The target is a DUF3168 domain-containing protein from Pseudomonadota.

Target sequence: MTPELALRNQIGMLLRASPAVTALVGKKIRDDVPSDKEADKLPWLCMGPISVRRIETGDAPAWSISLRVLAESAGFNRDEVWQIARAAMRAIDRAEPPEELGFVDRIAVQSANDVIDPGAIKTVAIDVSCTLIDVD

Starting minibinder: SSISAERIESIAREYLRAAKSGGDLEELEEEYNRIKKEARPDDAENQARLKFLSAAILYIKIRRANQ

The predicted pose of the binder on its target:
């Protein structure tokens, strides 16, 4: 399994293992962004796109692996979606990746932002990242 | 001389754990320099040590820069 996909799977496991998260979304933790956002299936957490960026080191290649985690809710206001986002951030931030992934630093929550849309669905985007040192 | 995949993995794990436990950067750099001076190109064990020491040192430097 590639380190990018293994890290997405790690984040999913951390979210599913968190009582604070599961109290809010139950088992609705998705590996992809659902194309059909029916209000009666909310709230949920889902994994957005992965991106990889080279970090210039002069030595072995280092990569910043970024993942967007989306909290979504059909609540009247943004209270529920921010409760979900905070619980998710606490479950993920500073988690140590498995040793099997090699020289991968702790998962860092970089930011969380409202995604403002005039529709009924409330979304918070949580940007997470880690650093991989690619040793052959 | 050749080195087993198991031995390479053990060396990698040793330095990974040193780096993740907040290993002393100065001690790792001294070890790297000592081995670099002594290691012959055909010394597979020491060449593996140089590779993973380099990664461990870089890991610690990146972690500190991100704090």
């Amino acid at each position: 399994m590639t380190p990018e996909l293994a890290l997405r799977n790690q984040i999913g496991m951390l979210l599913r293992a968190s009582p604070a998260v599961t109290a809010l979304v139950g088992k609705k933790i998705r590996d992809d962004v659902p194309s059909d956002k029916e209000a009666d299936k909310l709230p949920w957490l889902c994994m957005g796109p992965i991106s990889v960026r080279r970090i210039e080191t002069g030595d072995a290649p280092a990569w910043s692996i970024s993942l967007r985690v989306l909290a979504e809710s059909a609540g009247f206001n943004r209270d529920e979606v921010w409760q979900i986002a905070r619980a998710a951030m606490r479950a993920i931030d500073r988690a140590e990746p498995p040793e099997e992934l090699g020289f991968v630093d702790r998962i860092a929550v970089q930011s969380a932002n409202d995604v403002i849309d005039p529709g009924a669905i409330k979304t918070v985007a949580i940007d997470v990242s880690c650093t991989l040192i690619d040793v052959d | 001389s050749s080195i087993s995949a198991e031995r390479i993995e053990s060396i990698a794990r040793e330095y990974l754990r040193a780096a993740k436990s907040g290993g002393d950067l100065e001690e790792l750099e001294e070890e790297y320099n000592r081995i670099k001076k002594e290691a012959r190109p055909d010394d597979a064990e020491n060449q593996a040590r140089l590779k993973f020491l380099s990664a461990a040192i870089l890991y610690i430097k990146i972690r500190r820069a991100n704090q």

All structures, and all effects on binding, are computed rather than measured.

## Arg17 to His, Gln67 to Asp

With Arg17 to His and Gln67 to Asp, the predicted complex is about as tight as before. Binder position 17 gives up a salt bridge to target Glu99, while the terminal Asp67 gains one to target Arg106. The two may cancel, and the starting design remains the incumbent.

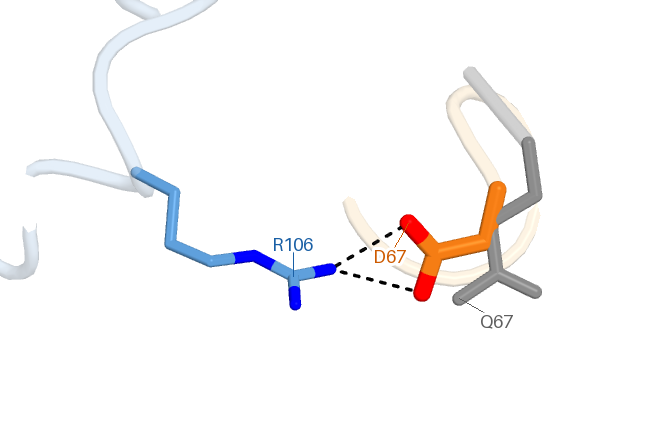
Gln67 to Asp beside target Arg106, with the old side chain gray, the new one orange and the target blue. In every panel, a dashed line is a polar contact in that particular model; only those that persist from model to model count as bonds in the text.

## Leu16 to Tyr, Arg63 to Gln

The computed verdict on Leu16 to Tyr plus Arg63 to Gln is sharply reduced binding. In the incumbent, Leu16 rests against target Glu99, Gly102 and Phe103, and Arg63 pairs with target Glu96 and Asp105. The mutant cannot be placed reliably; added bulk or lost charge could be responsible.

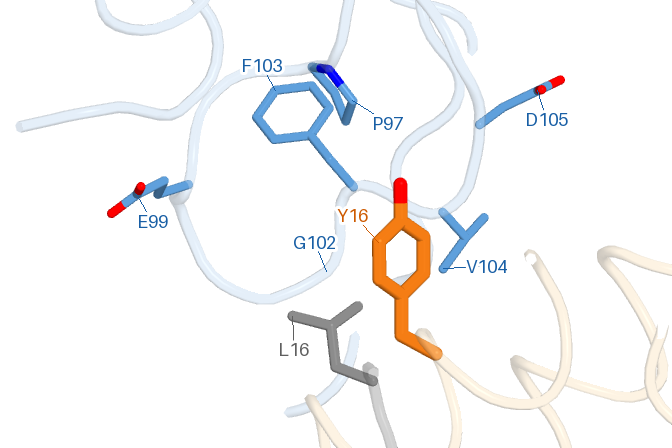
Leu16 to Tyr near target Glu99, Gly102 and Phe103.

## Leu16 to Asp, Tyr59 to Trp

I'd call Leu16 to Asp with Tyr59 to Trp a heavy loser for predicted binding. Both original side chains touch target Phe103, and no dependable arrangement emerges without them. Aspartate probably suits that greasy ring poorly, though tryptophan may also crowd it.

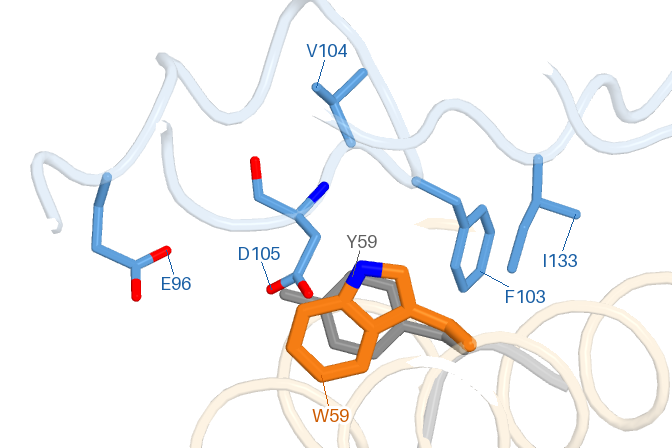
Tyr59 to Trp, overlaid on the incumbent's pose, near target Phe103, Asp105 and Ile133.

## Ala55 to Asp

With Ala55 to Asp applied, binding is expected to fall steeply. This alanine, on the binder's third helix, sets its methyl group against target Phe103. The mutant's placement is uncertain, but burying a charge there would plausibly be costly.

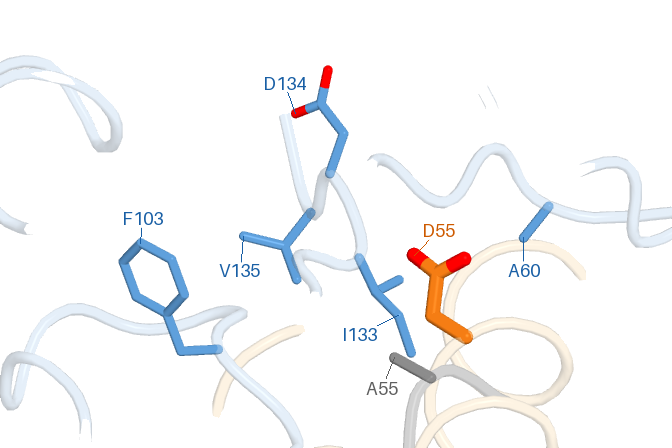
Ala55 to Asp among target Phe103, Ile133 and Val135.

## Glu29 to Gln

Glu29 to Gln leaves the modelled complex about as tight as the incumbent's. Neither side chain makes lasting contact with the target from the binder's second helix, and the mutation is not kept.

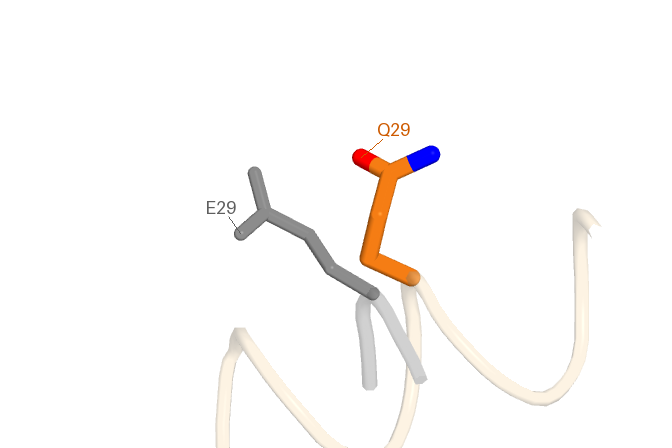
Glu29 to Gln, with no target residue close enough to draw.

## Ala55 to Arg, Leu58 to Tyr, Tyr59 to Asn

For Ala55 to Arg, Leu58 to Tyr and Tyr59 to Asn, the verdict is much weaker predicted binding. The original trio covers target Phe103, Ile133 and Thr57. Disrupting that largely hydrophobic patch probably hurts, but there is no trustworthy structure to show how.

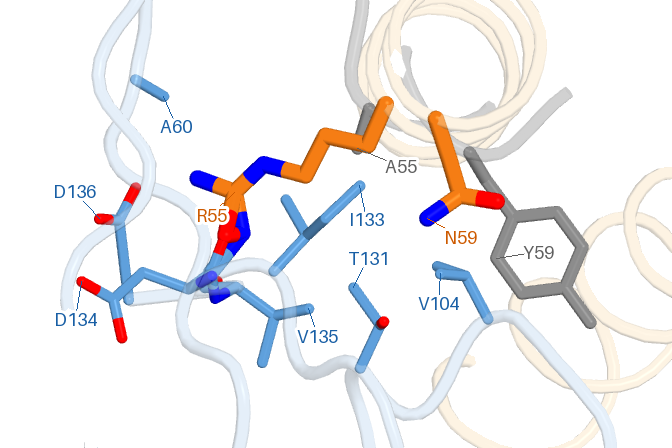
Ala55 to Arg and Tyr59 to Asn near target Ile133 and Val135.

## Leu58 to Gln, Ile62 to Val

I'd call Leu58 to Gln with Ile62 to Val a predicted winner. Gln58 keeps leucine's contacts with target Thr57 and Ile133, adding hydrogen bonds to the target's Thr57 and Ala60 backbone. The smaller Val62 still touches target Thr131, and binder Ser54 gains a hydrogen bond to target Asp59. Either mutation could be responsible, and both enter the new incumbent.

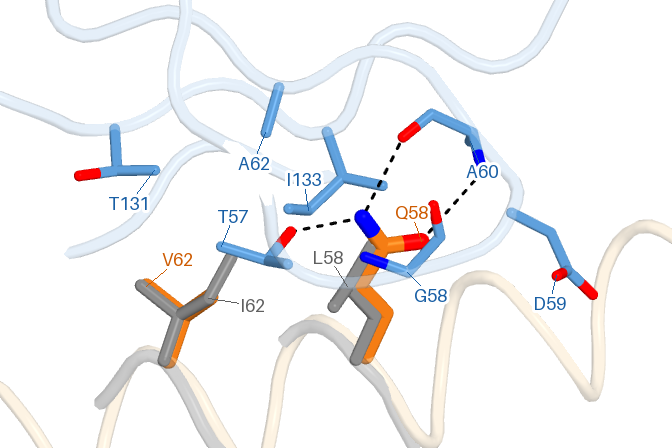
Leu58 to Gln and Ile62 to Val beside target Thr57, Ala60, Thr131 and Ile133.

## Gln58 to Ala

With Gln58 to Ala, modelled binding is roughly maintained. Alanine loses the side-chain hydrogen bonds but still touches target Thr57 and Ile133, while binder Tyr59 gains a hydrogen bond to target Asp105. Glutamine's bonds thus seem replaceable, although Gln58 stays.

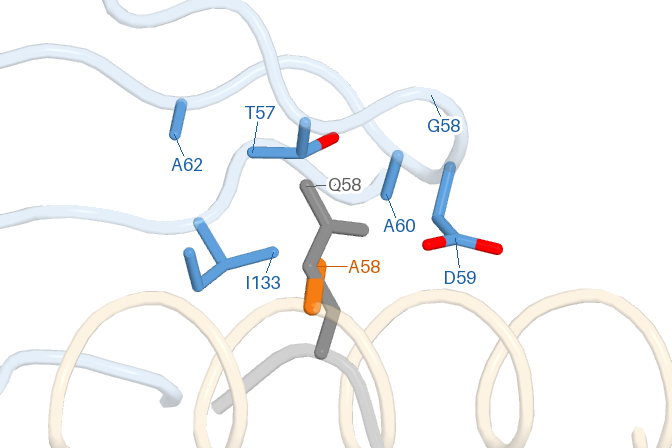
Gln58 to Ala beside target Thr57, Ala60 and Ile133.

## Ser10 to Glu, Ala12 to Tyr, Ile57 to Lys

The binder bearing Ser10 to Glu, Ala12 to Tyr and Ile57 to Lys is predicted to form a tighter complex. Tyr12 lies against target Phe103, which alanine only grazed. Binder Lys57 and Lys61 both gain salt bridges to target Asp59, while Glu10 makes no lasting contact. Extra packing and charge pairing may both help, and all three mutations carry forward.

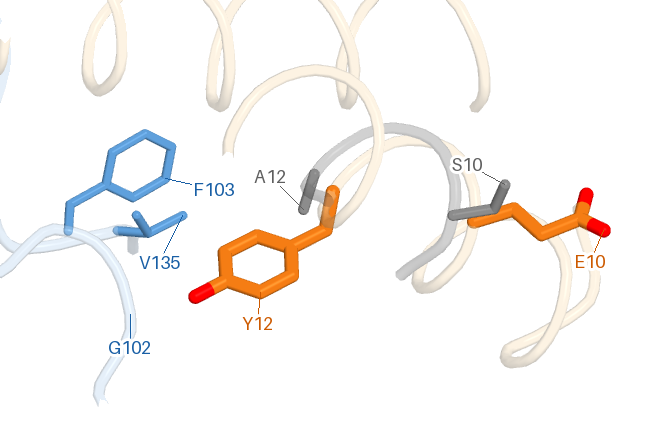
Ala12 to Tyr and Ser10 to Glu, with target Gly102, Phe103 and Val135.

## Ala56 to Gln

The computed verdict on Ala56 to Gln is a large loss of binding. Binder Ala56 is another small residue against target Phe103. The mutant has no convincing docked arrangement, perhaps because a long polar side chain cannot fit there.

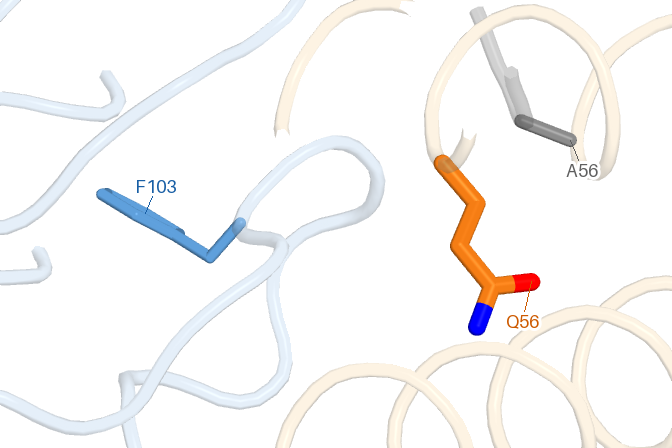
Ala56 to Gln beside target Phe103.

## Gln58 to Met, Arg63 to Asn

I'd rate Gln58 to Met with Arg63 to Asn a major predicted setback. The mutant's contacts are unresolved, but methionine removes a polar group beside target Asp59, and short, neutral asparagine cannot reproduce arginine's salt bridges to target Glu96 and Asp105.

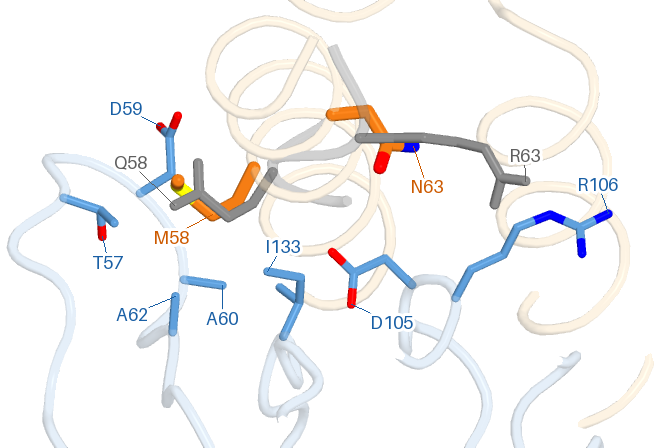
Gln58 to Met and Arg63 to Asn near target Thr57, Asp59 and Asp105.

## Arg17 to Phe, Ala56 to Asn

With Arg17 to Phe and Ala56 to Asn applied, expected binding drops sharply. Phenylalanine cannot form a salt bridge with target Glu99, and asparagine again puts polar bulk by target Phe103. No reliable structure emerges, and either could be to blame.

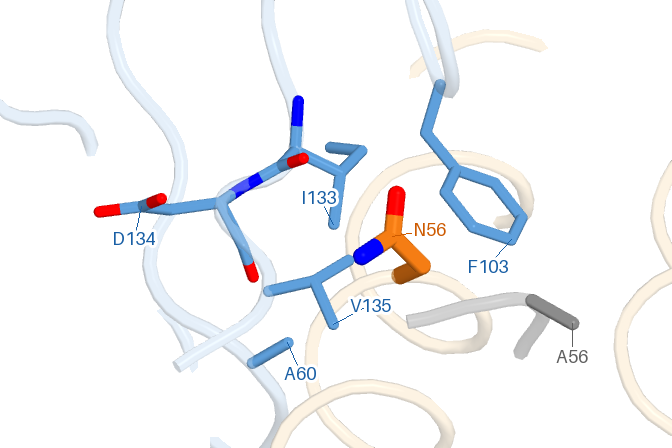
Ala56 to Asn, overlaid on the incumbent's pose, near target Phe103 and Ile133.

## Tyr15 to His, Val62 to Leu, Arg63 to Gly

The complex with Tyr15 to His, Val62 to Leu and Arg63 to Gly is predicted to be far looser. His15, like tyrosine, hardly reaches target Phe103, and Leu62 only brushes target Thr131 and Ile133. Gly63 loses both salt bridges and may destabilize the helix. Binder Leu16, Lys20 and Ala56 also shed contacts, suggesting that the damage spreads.

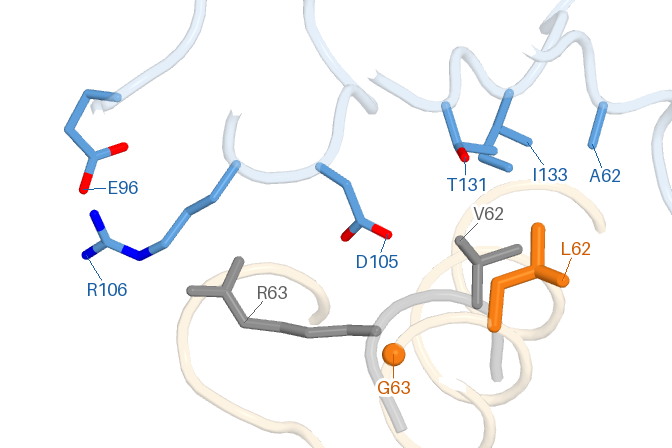
Val62 to Leu and Arg63 to Gly near target Glu96, Asp105, Thr131 and Ile133.

## Gln58 to Met

The verdict on Gln58 to Met alone is reduced binding in the model. Methionine still touches target Thr57, Asp59 and Ile133 but loses Ala60, and binder Tyr59 slips off Ile133. A long hydrophobic side chain may suit this polar loop poorly. The milder loss suggests that Arg63 to Asn contributed to the earlier double mutant's decline.

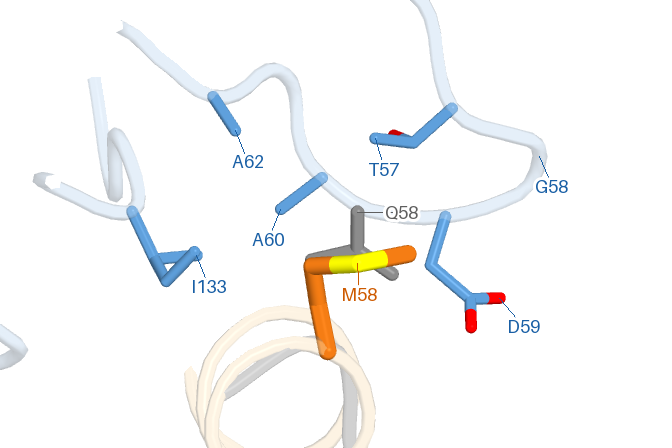
Gln58 to Met beside target Thr57, Asp59, Ala60 and Ile133.

## Lys20 to Ile, Arg63 to Trp

I'd call Lys20 to Ile with Arg63 to Trp a predicted loser by a wide margin. Isoleucine cannot make lysine's hydrogen bond to the backbone of target Val104, and tryptophan offers no charge to target Glu96 and Asp105. Where this mutant would sit is unclear.

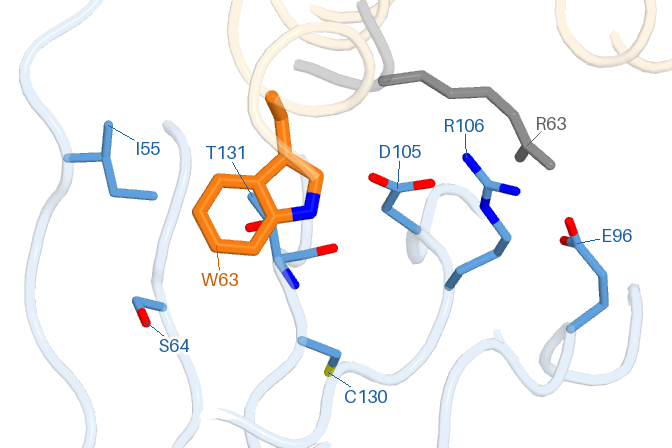
Arg63 to Trp, overlaid on the incumbent's pose, near target Glu96, Asp105 and Arg106.

## Tyr12 to Val, Ala55 to Leu

With Tyr12 to Val and Ala55 to Leu, computed binding is greatly reduced. Both original residues touch target Phe103. The mutant's geometry is uncertain, but valine may fall short of the ring, while leucine, though hydrophobic, may be too big.

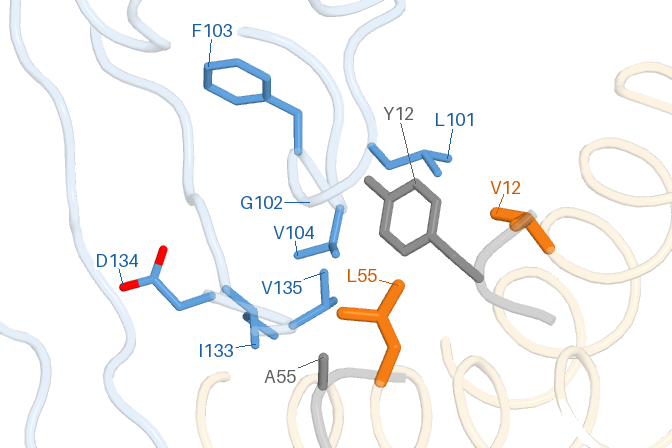
Ala55 to Leu and Tyr12 to Val near target Phe103, Ile133 and Val135.

## Ala55 to Pro

Ala55 to Pro gives a far looser predicted complex. No credible arrangement replaces alanine's fit against target Phe103. Proline lacks the backbone hydrogen bond donor that a helix relies on, so it probably distorts this part of the binder.

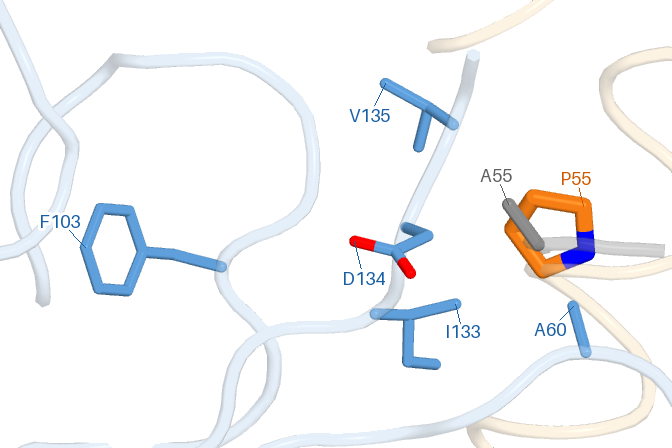
Ala55 to Pro among target Phe103, Ile133 and Val135.

## Ile8 to Arg

The computed verdict on Ile8 to Arg is improved binding. Isoleucine makes no persistent target contact, whereas arginine reaches from the first helix to form a salt bridge with the target's terminal Asp136. Binder Tyr12 also gains contact with target Val135. The added charge pair is the likely benefit, and Arg8 joins the incumbent.

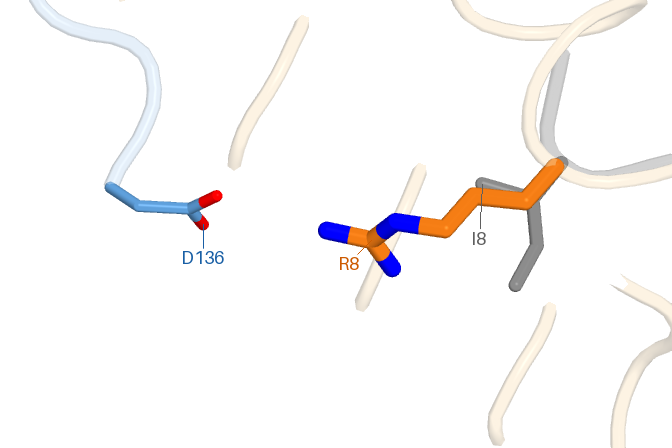
Ile8 to Arg beside target Asp136.

## Val62 to His

I'd call Val62 to His a loser for predicted binding. Histidine forms hydrogen bonds to target Asp105 and Thr131 but gives up valine's contact with Ile133, and binder Lys57 loses its salt bridge to target Asp59. The new bonds apparently do not repay those losses.

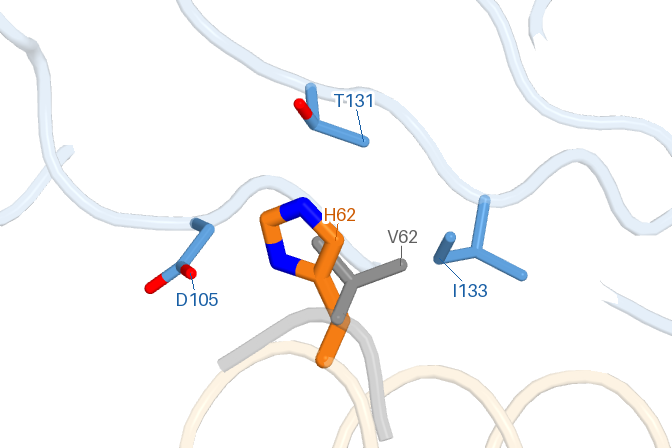
Val62 to His beside target Asp105, Thr131 and Ile133.

## What this target wants

The best design combines Ile8 to Arg, Ser10 to Glu, Ala12 to Tyr, Ile57 to Lys, Leu58 to Gln and Ile62 to Val. It is predicted to bind far better than the start, with a confidently modelled interface.

Final sequence: SSISAERREEIYREYLRAAKSGGDLEELEEEYNRIKKEARPDDAENQARLKFLSAAKQYIKVRRANQ

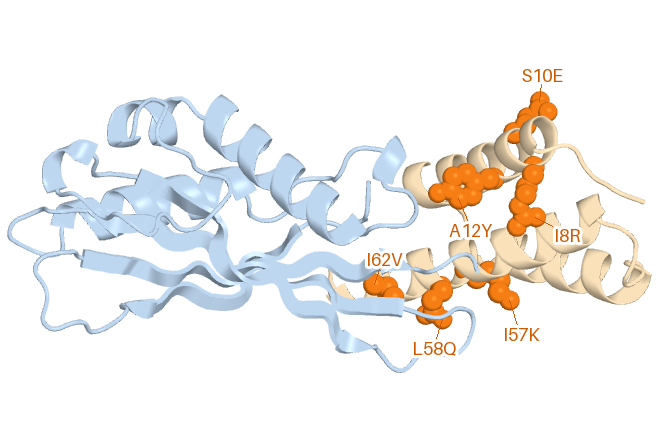
The final complex, with the target pale blue, the binder pale orange and the mutated side chains as orange spheres.

The predictions favor a snug hydrophobic pocket around target Phe103, built from binder Tyr12, Leu16 and Tyr59, with small alanines at 55 and 56. Next to it, compact Val62 suits target Thr131 and Ile133, and binder position 58 accepts glutamine or alanine.

Around that core, they favor positive side chains facing the target's acids: binder Arg8 with Asp136, Arg17 with Glu99, Lys57 and Lys61 with Asp59, and Arg63 with Glu96 and Asp105. Of these, only Arg8 is tested alone, though every mutant replacing Arg63 fares far worse.

They argue against charge or proline at binder position 55, extra bulk at 56 and probably 55, methionine at 58, and trading the packing at 62 for histidine's hydrogen bonds.